# Side-chain swaps in a minibinder against an Activator of HSP90 ATPase 1 family protein

The target is an Activator of HSP90 ATPase 1 family protein from Actinomycetes, or possibly one domain of it.

Target sequence: MSPTPTGRLLGDDLVLTRTFRAPIDDVWASMTESDRTARWFGPWRGEPGPGRVIKVQMAHEEGRPWMDMTIDACEPPRRLAVCAGEETDRWRLEMTLAEAAGVTTLTFTQHLTTLDGVGEVGPGWEYYLDALVAARADAPMPSFDDYYPSLKEHYESQR

Starting minibinder sequence: MSEEERRFLRALIRVYEEQRDLFKEMPFFLMNLPLDVSAAKKILSEDDDDDLSEEEKRRRYRRIYRRHRGRLREALREYLEQ

Structure prediction before any mutation:
């Protein structure tokens, strides 16, 4: 059974949201500490900080390749902006957290330079954000088969 | 561009279009592939405005080749041997 898609195209931004009944600092740790990111995205190494490049291992990808990720902004516990890959504008990502009434809301934004491939990119981020949710709940990783191609049209129809 | 290089690009496009099972284990790689397929289609196009010089086509080809030749070697072989 396919998950219900959550993402929206707002102009050239791909935006997805998740909520957690948890303090903002704990959600921030899930997104930024290597032992925590290892559970849903991948571990990383290097000296972190704005303007710095870290190396992230894509631990849930075949071959577990390493990639460079540049930290564009890091404003704990509320905002992380990064870019990745050989073409640094291909993966321009921004994550923000806001806490109210015991609930922390994560807003994930990818700033797109093209809508080509949005039918693949969208399901990919749905999968990884659900992996974050699962990791925090000590639940098994989701299966990407449940996300793609079933969610492709949700994103393509918004072009 | 040589025929060998064009054959590689056609094979890459076919892997993307026909081998959905590869995506089970490669979500992030899948997220990258459509951009390279779009670029491959543009390189192969005999399009009428000639926006890309032969030098630029070869430059883009080399980047695409480097990204995919190893990881997709087995999948690509099926199409390259036809």
């Amino acid at each position: 059974m396919s998950p219900t898609p959550t993402g929206r195209l707002l102009g050239d931004d791909l935006v997805l949201t998740r909520t957690f009944r948890a303090p903002i600092d704990d959600v921030w740790a899930s997104m930024t500490e290597s032992d925590r990111t290892a559970r849903w995205f991948g571990p990383w190494r290097g000296e972190p900080g704005p303007g710095r490049v870290i190396k992230v291992q894509m631990a849930h990808e075949e071959g577990r390749p390493w990639m460079d990720m540049t930290i564009d902004a890091c404003e704990p516990p509320r905002r992380l902006a990064v870019c990745a890959g050989e073409e640094t504008d291909r993966w321009r990502l921004e994550m923000t957290l806001a806490e109210a009434a015991g609930v922390t809301t994560l807003t994930f934004t990818q700033h797109l330079t093209t809508l080509d491939g949005v039918g693949e990119v969208g399901p990919g981020w749905e999968y990884y954000l659900d992996a974050l949710v699962a990791a925090r709940a000590d639940a098994p990783m989701p299966s990407f088969d449940d996300y793609y191609p079933s969610l492709k049209e949700h994103y393509e129809s918004q072009r | 561009m040589s025929e060998e290089e064009r054959r590689f690009l056609r094979a890459l496009i076919r892997v993307y279009e026909e081998q959905r099972d590869l995506f089970k284990e490669m979500p992030f790689f899948l997220m990258n592939l459509p951009l390279d397929v779009s670029a491959a289609k543009k390189i192969l196009s005999e399009d009428d405005d000639d926006d890309l010089s032969e030098e630029e086509k070869r430059r883009r080809y080399r980047r695409i080749y480097r990204r995919h030749r190893g990881r997709l070697r087995e999948a690509l072989r099926e199409y390259l041997e036809q």

All structures and binding outcomes described here are computed predictions, not measurements.

Design 1. Together, the swaps K24L and R66E are predicted to help binding. In a binder loop, Lys24 forms a salt bridge with target Asp145; leucine gives up that bridge but lies against both Asp145 and Phe144. In binder helix 3, Glu66 loses the arginine's salt bridge to target Glu86, and neighbouring Arg67 loses its own. The new hydrophobic contact may outweigh these losses, although the swaps are not tested separately. Both are carried forward.

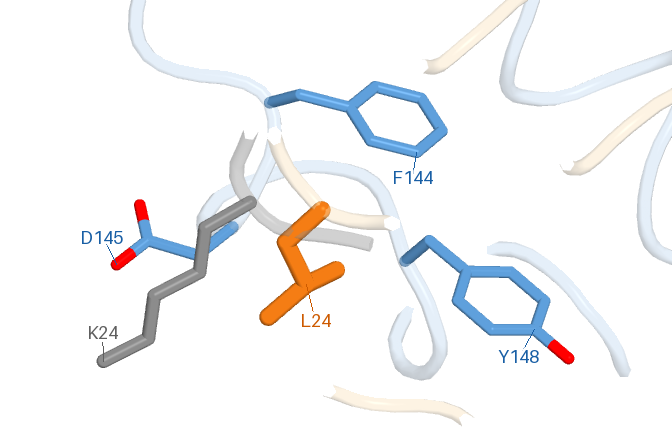
K24L beside target Phe144, Asp145 and Tyr148, with the old side chain in gray, the new one in orange and target residues in blue. Only one of the repeated predictions is pictured each time, with dashes for its possible hydrogen bonds; only those that persist from model to model count as bonds in the text.

Design 2. Predicted affinity after M26E stands below that of the best design so far. Binder loop residue 26 still rests against target Glu62, but now brings a negative charge to it, and the backbone hydrogen bond between binder Glu25 and target Glu62 disappears. Repulsion may contribute in this sequence context. Met26 is retained.

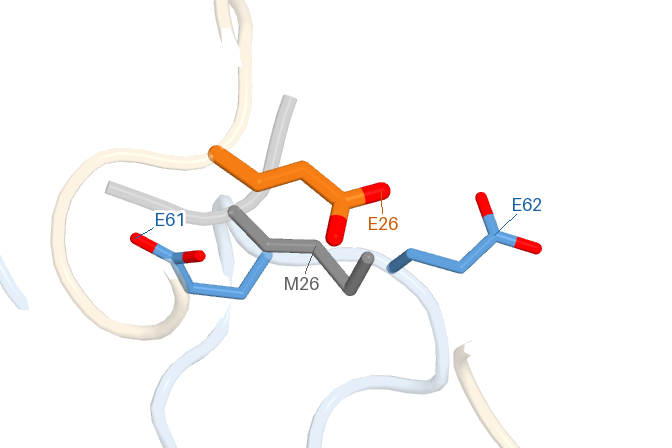
M26E with target Glu61 and Glu62.

Design 3. In the variant with E25F and F28Y, the modelled bond with the target is weaker than in the best design so far. Binder loop residue 25 loses its backbone hydrogen bond to target Glu62, and the new phenylalanine only grazes that acidic surface. In binder helix 2, Tyr28 keeps the contacts of Phe28 with target Met58, Glu61, Met67 and Trp91, and adds Pro65. The cost could come from the lost hydrogen bond or from placing a hydroxyl in a largely nonpolar site. Neither swap is kept.

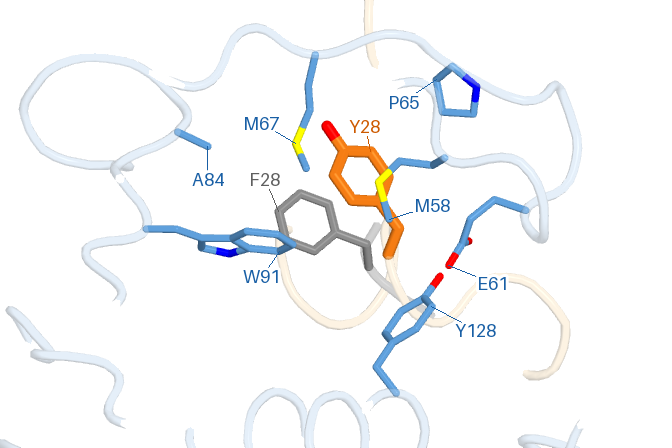
F28Y among target residues including Met58, Glu61, Pro65, Met67 and Trp91.

Design 4. With D21H, D49S and E66R, the computed interface is likely better than that of the best design so far. Restoring binder Arg66 recovers the salt bridge with target Glu86. Binder positions 21, in helix 1, and 49, in a loop, make no lasting target contact before or after. The bridge is the most direct explanation, but all three swaps remove negative charge from a binder facing an acidic site, so each may contribute. All are carried forward.

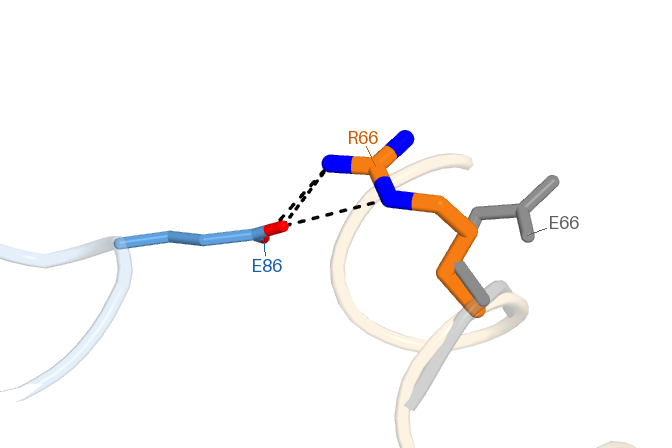
E66R with target Glu86.

Design 5. The swap under evaluation is P34A, and the result is a tighter predicted binder than the best design so far. In binder helix 2, Pro34 touches target Gly117 and Glu120, whereas alanine touches only Glu120. Nearby, binder Leu35 gains contact with target Trp91, and binder Ser38 with target Asp116. Proline lacks the amide hydrogen needed for regular helical bonding, so alanine may let the helix settle more closely against the target. Ala34 is adopted.

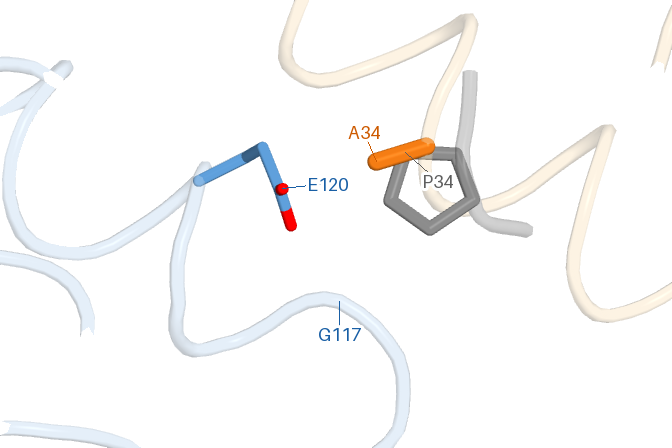
P34A with target Gly117 and Glu120.

Design 6. The pair M26E and H68Y seems, in the prediction, to help binding. Binder Glu26 lies against target Glu62, as methionine does, and sits near the like charge of target Glu61. Binder position 68, in helix 3, has no stable target contact with either side chain, but adjacent Arg67 regains its salt bridge to target Glu86. Since M26E alone is unfavourable in design 2, the gain may reflect Tyr68 or the swaps adopted in between; the contacts do not settle this. Both swaps are kept.

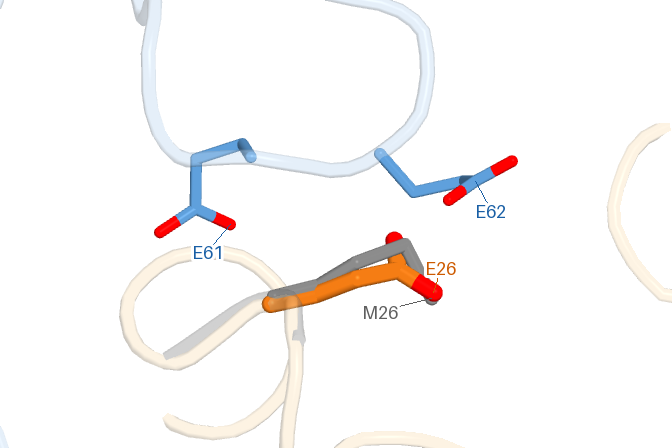
M26E beside target Glu61 and Glu62.

Design 7. Expected affinity after P27A and F28R falls far below that of the best design so far. The variant cannot be placed reliably on the target, so its contacts are unknown. Before the swaps, at the start of binder helix 2, Pro27 sits against target Tyr127, Tyr128 and Phe144, while binder Phe28 fits among target Met58, Glu61, Met67, Trp91 and Trp125. Shrinking one side chain and charging the other probably removes a hydrophobic anchor. Both swaps are discarded.

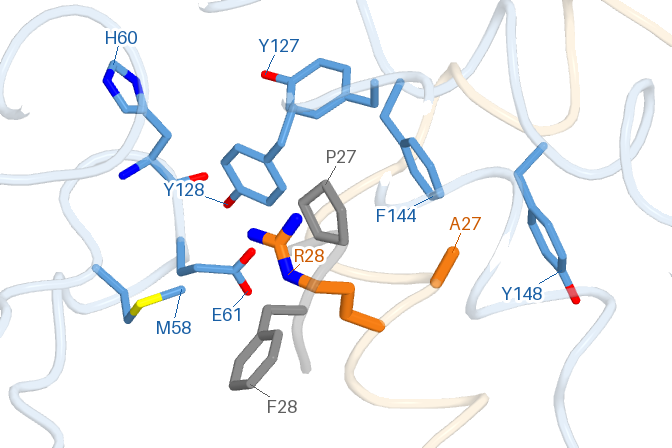
P27A and F28R laid onto the earlier design's pose, with target residues including Met58, Glu61, Tyr127, Tyr128 and Phe144.

Design 8. In the variant carrying E26K and N32R, predicted binding is weaker than in the best design so far. Binder Lys26 forms a salt bridge with target Glu62, which looks favourable. In binder helix 2, however, Arg32 trades the asparagine's hydrogen bonds to target Arg90 and Trp91 for one to the backbone of target Asp89. A short, neutral amide may suit this spot better than a long cation beside the target's own arginine, though the paired swaps leave the cause open. Neither is kept.

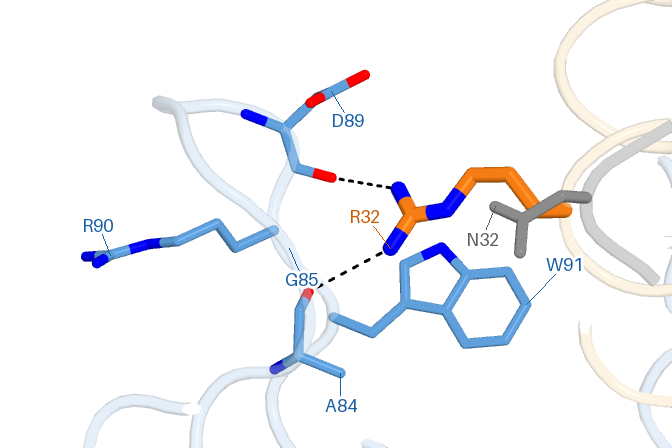
N32R with target residues including Asp89, Arg90 and Trp91.

Design 9. For P27R with M31H, the modelled interface is much worse than that of the best design so far. Binder Arg27 gains a salt bridge to target Glu61 and a hydrogen bond to the backbone of target His60, but leaves target Tyr128. In binder helix 2, His31 keeps the methionine's contacts with target Trp91 and Val121 while losing Gly124 and Trp125. The new polar bonds apparently cannot replace the nonpolar fit. Both swaps are dropped.

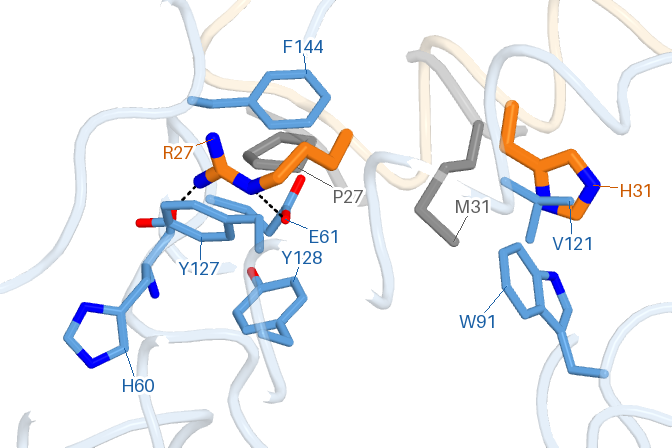
P27R and M31H with target His60, Glu61, Trp91, Val121, Tyr127, Tyr128 and Phe144.

Design 10. Here the swap is L35I, and the resulting binder is predicted to hold about as tightly as the best design so far. Both isomers reach from binder helix 2 to target Arg90 and Trp91, which may explain the similar result, even though binder Ser38 loses its hydrogen bond to target Asp116. Leu35 stays.

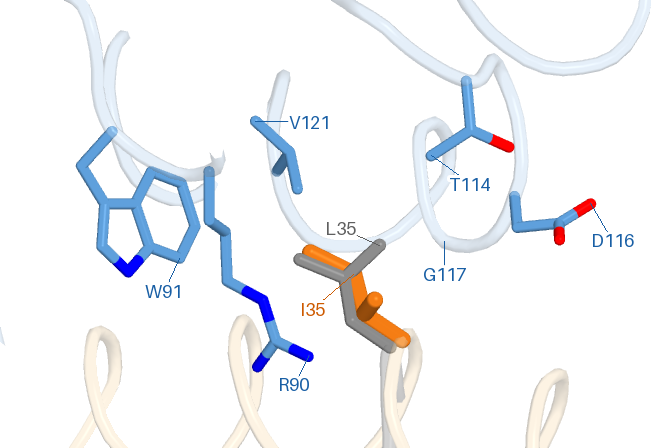
L35I with target residues including Arg90, Trp91 and Asp116.

Design 11. Combining P27G and F29Y is predicted to hurt binding severely. Binder Gly27 makes a backbone hydrogen bond to target Glu61 but has no side chain to cover target Tyr127, Tyr128 and Phe144. Binder residue 29, also in helix 2, bonds to target Glu61 through its backbone both before and after. This points to the missing proline ring, and perhaps glycine's flexibility, without excluding an effect of the tyrosine. Neither swap is adopted.

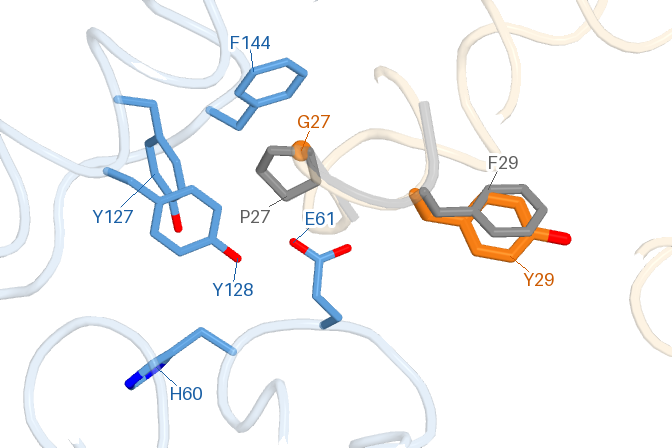
P27G and F29Y with target His60, Glu61, Tyr127, Tyr128 and Phe144.

Design 12. Computed affinity after P27M stands far below that of the best design so far. Binder Met27 still touches target Tyr127, Tyr128 and Phe144 and adds a backbone hydrogen bond to target Glu61, so the contacts do not explain the drop. This single swap suggests that hydrophobicity is not enough: proline's compact ring, or its rigid backbone at the start of the helix, probably matters. Pro27 is retained.

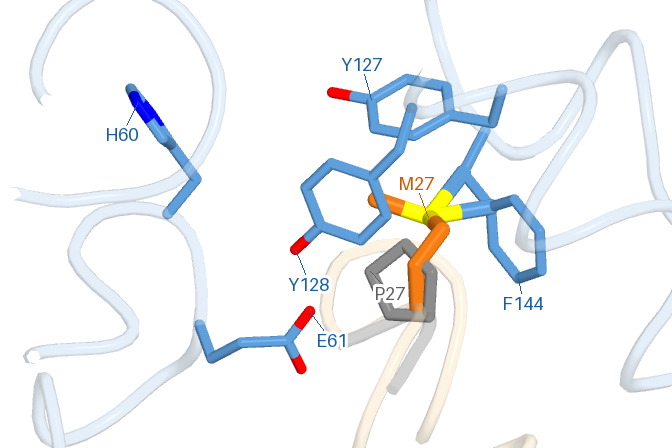
P27M with target His60, Glu61, Tyr127, Tyr128 and Phe144.

Design 13. In the variant with R20H and L35Y, the predicted bond with the target is about as strong as in the best design so far. In binder helix 1, His20 stays against target Tyr148, adds a hydrogen bond to it, and removes a positive charge near target Lys152. Binder Tyr35 keeps contact with target Arg90 and Trp91, extends to Thr114 and Val121, and hydrogen-bonds to Gln110. Meanwhile, binder Lys42 loses its salt bridge to target Asp116. The added contacts bring no net gain, and neither swap is kept.

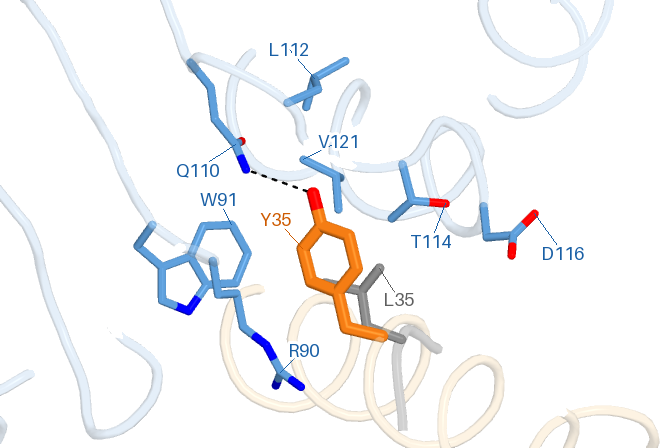
L35Y with target residues including Arg90, Trp91, Gln110, Thr114 and Val121.

Design 14. With L30E and R63Q, the interface is expected to be far worse than that of the best design so far. In binder helix 2, Leu30 lies against target Glu120, Phe144 and Tyr148; glutamate loses Phe144 and puts a like charge beside Glu120. In binder helix 3, Gln63 gives up the arginine's salt bridge to target Glu87 and scarcely reaches the surface. Both swaps worsen the charge match, and either could account for the loss. They are discarded.

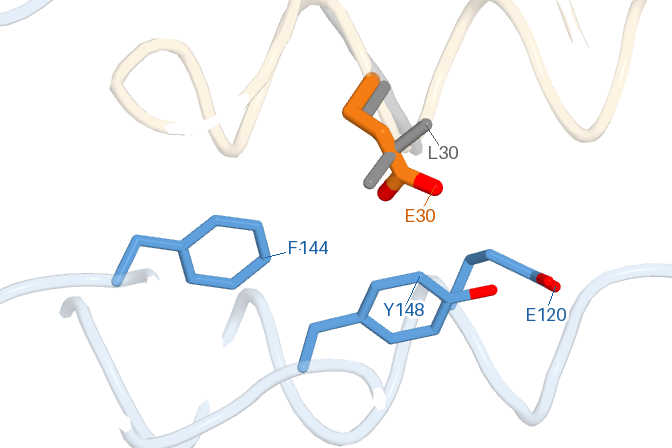
L30E with target Glu120, Phe144 and Tyr148.

Design 15. L35Y is evaluated alone, and the modelled binder is about as tight as the best design so far. Binder Tyr35 again adds contacts with target Thr114 and Val121 and a hydrogen bond to target Gln110. The site seems to have room for a ring, but the cost of removing water from the hydroxyl may offset the gain. Leu35 remains.

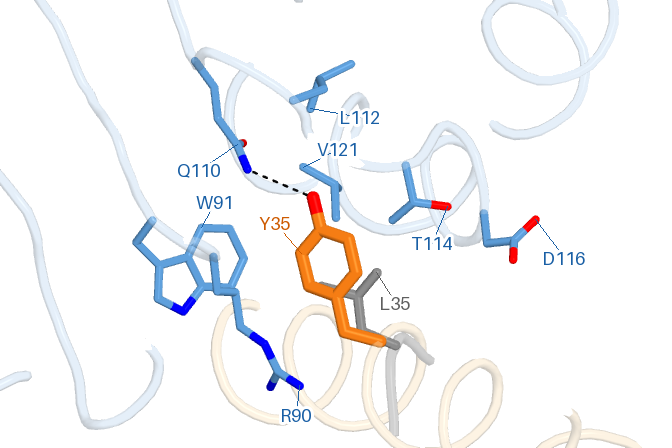
L35Y beside target residues including Trp91, Gln110, Thr114 and Val121.

Design 16. The swap R20I seems not to matter for predicted binding. Binder Ile20 preserves the contact with target Tyr148 and removes the like-charge pairing with target Lys152, suggesting that this repulsion costs little. Arg20 is retained.

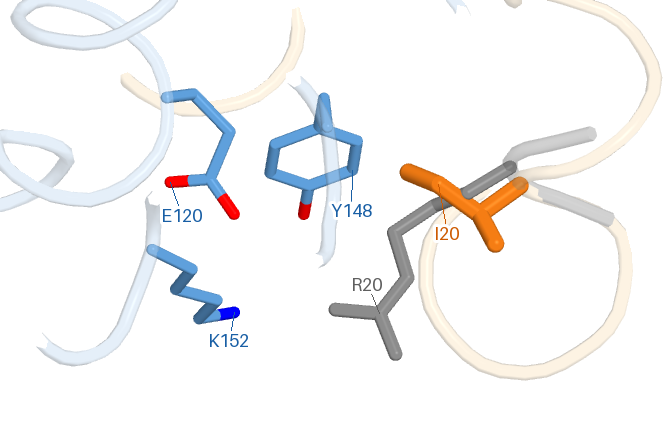
R20I with target Glu120, Tyr148 and Lys152.

The best design overall is design 6, which differs from the start by D21H, K24L, M26E, P34A, D49S and H68Y. It is predicted to bind far better than the starting design, and its interface is modelled with confidence.

Final sequence: MSEEERRFLRALIRVYEEQRHLFLEEPFFLMNLALDVSAAKKILSEDDSDDLSEEEKRRRYRRIYRRYRGRLREALREYLEQ

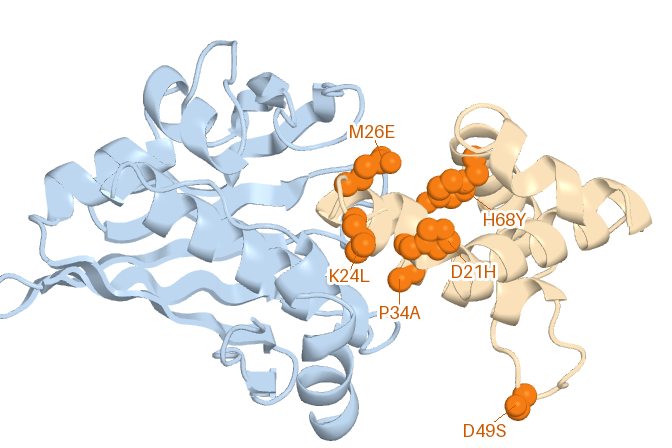
The final complex, with the target in pale blue, the binder in pale orange and side chains that differ from the start as orange spheres.

Against this target, the predictions favour a hydrophobic core on binder helix 2. Binder Pro27 meets target Tyr127, Tyr128 and Phe144, and every variant replacing it fares far worse. The binder's aromatic Phe28 and nonpolar Leu30 and Met31 complete the core, while its small polar Asn32 hydrogen-bonds to target Arg90 and Trp91; support for these four comes only from paired swaps. Further along the helix, alanine is preferred to proline at position 34.

Around the core, the predictions favour designs with binder Leu24 against target Phe144, and with arginines at binder positions 63, 66 and 67 facing target Glu86 and Glu87. Binder position 35 accepts leucine, isoleucine or tyrosine, position 20 is also tolerant, and the evidence at position 26 is mixed. The predictions argue against replacing Pro27, putting charged or polar side chains into the core, or trading its close nonpolar fit for extra hydrogen bonds and salt bridges.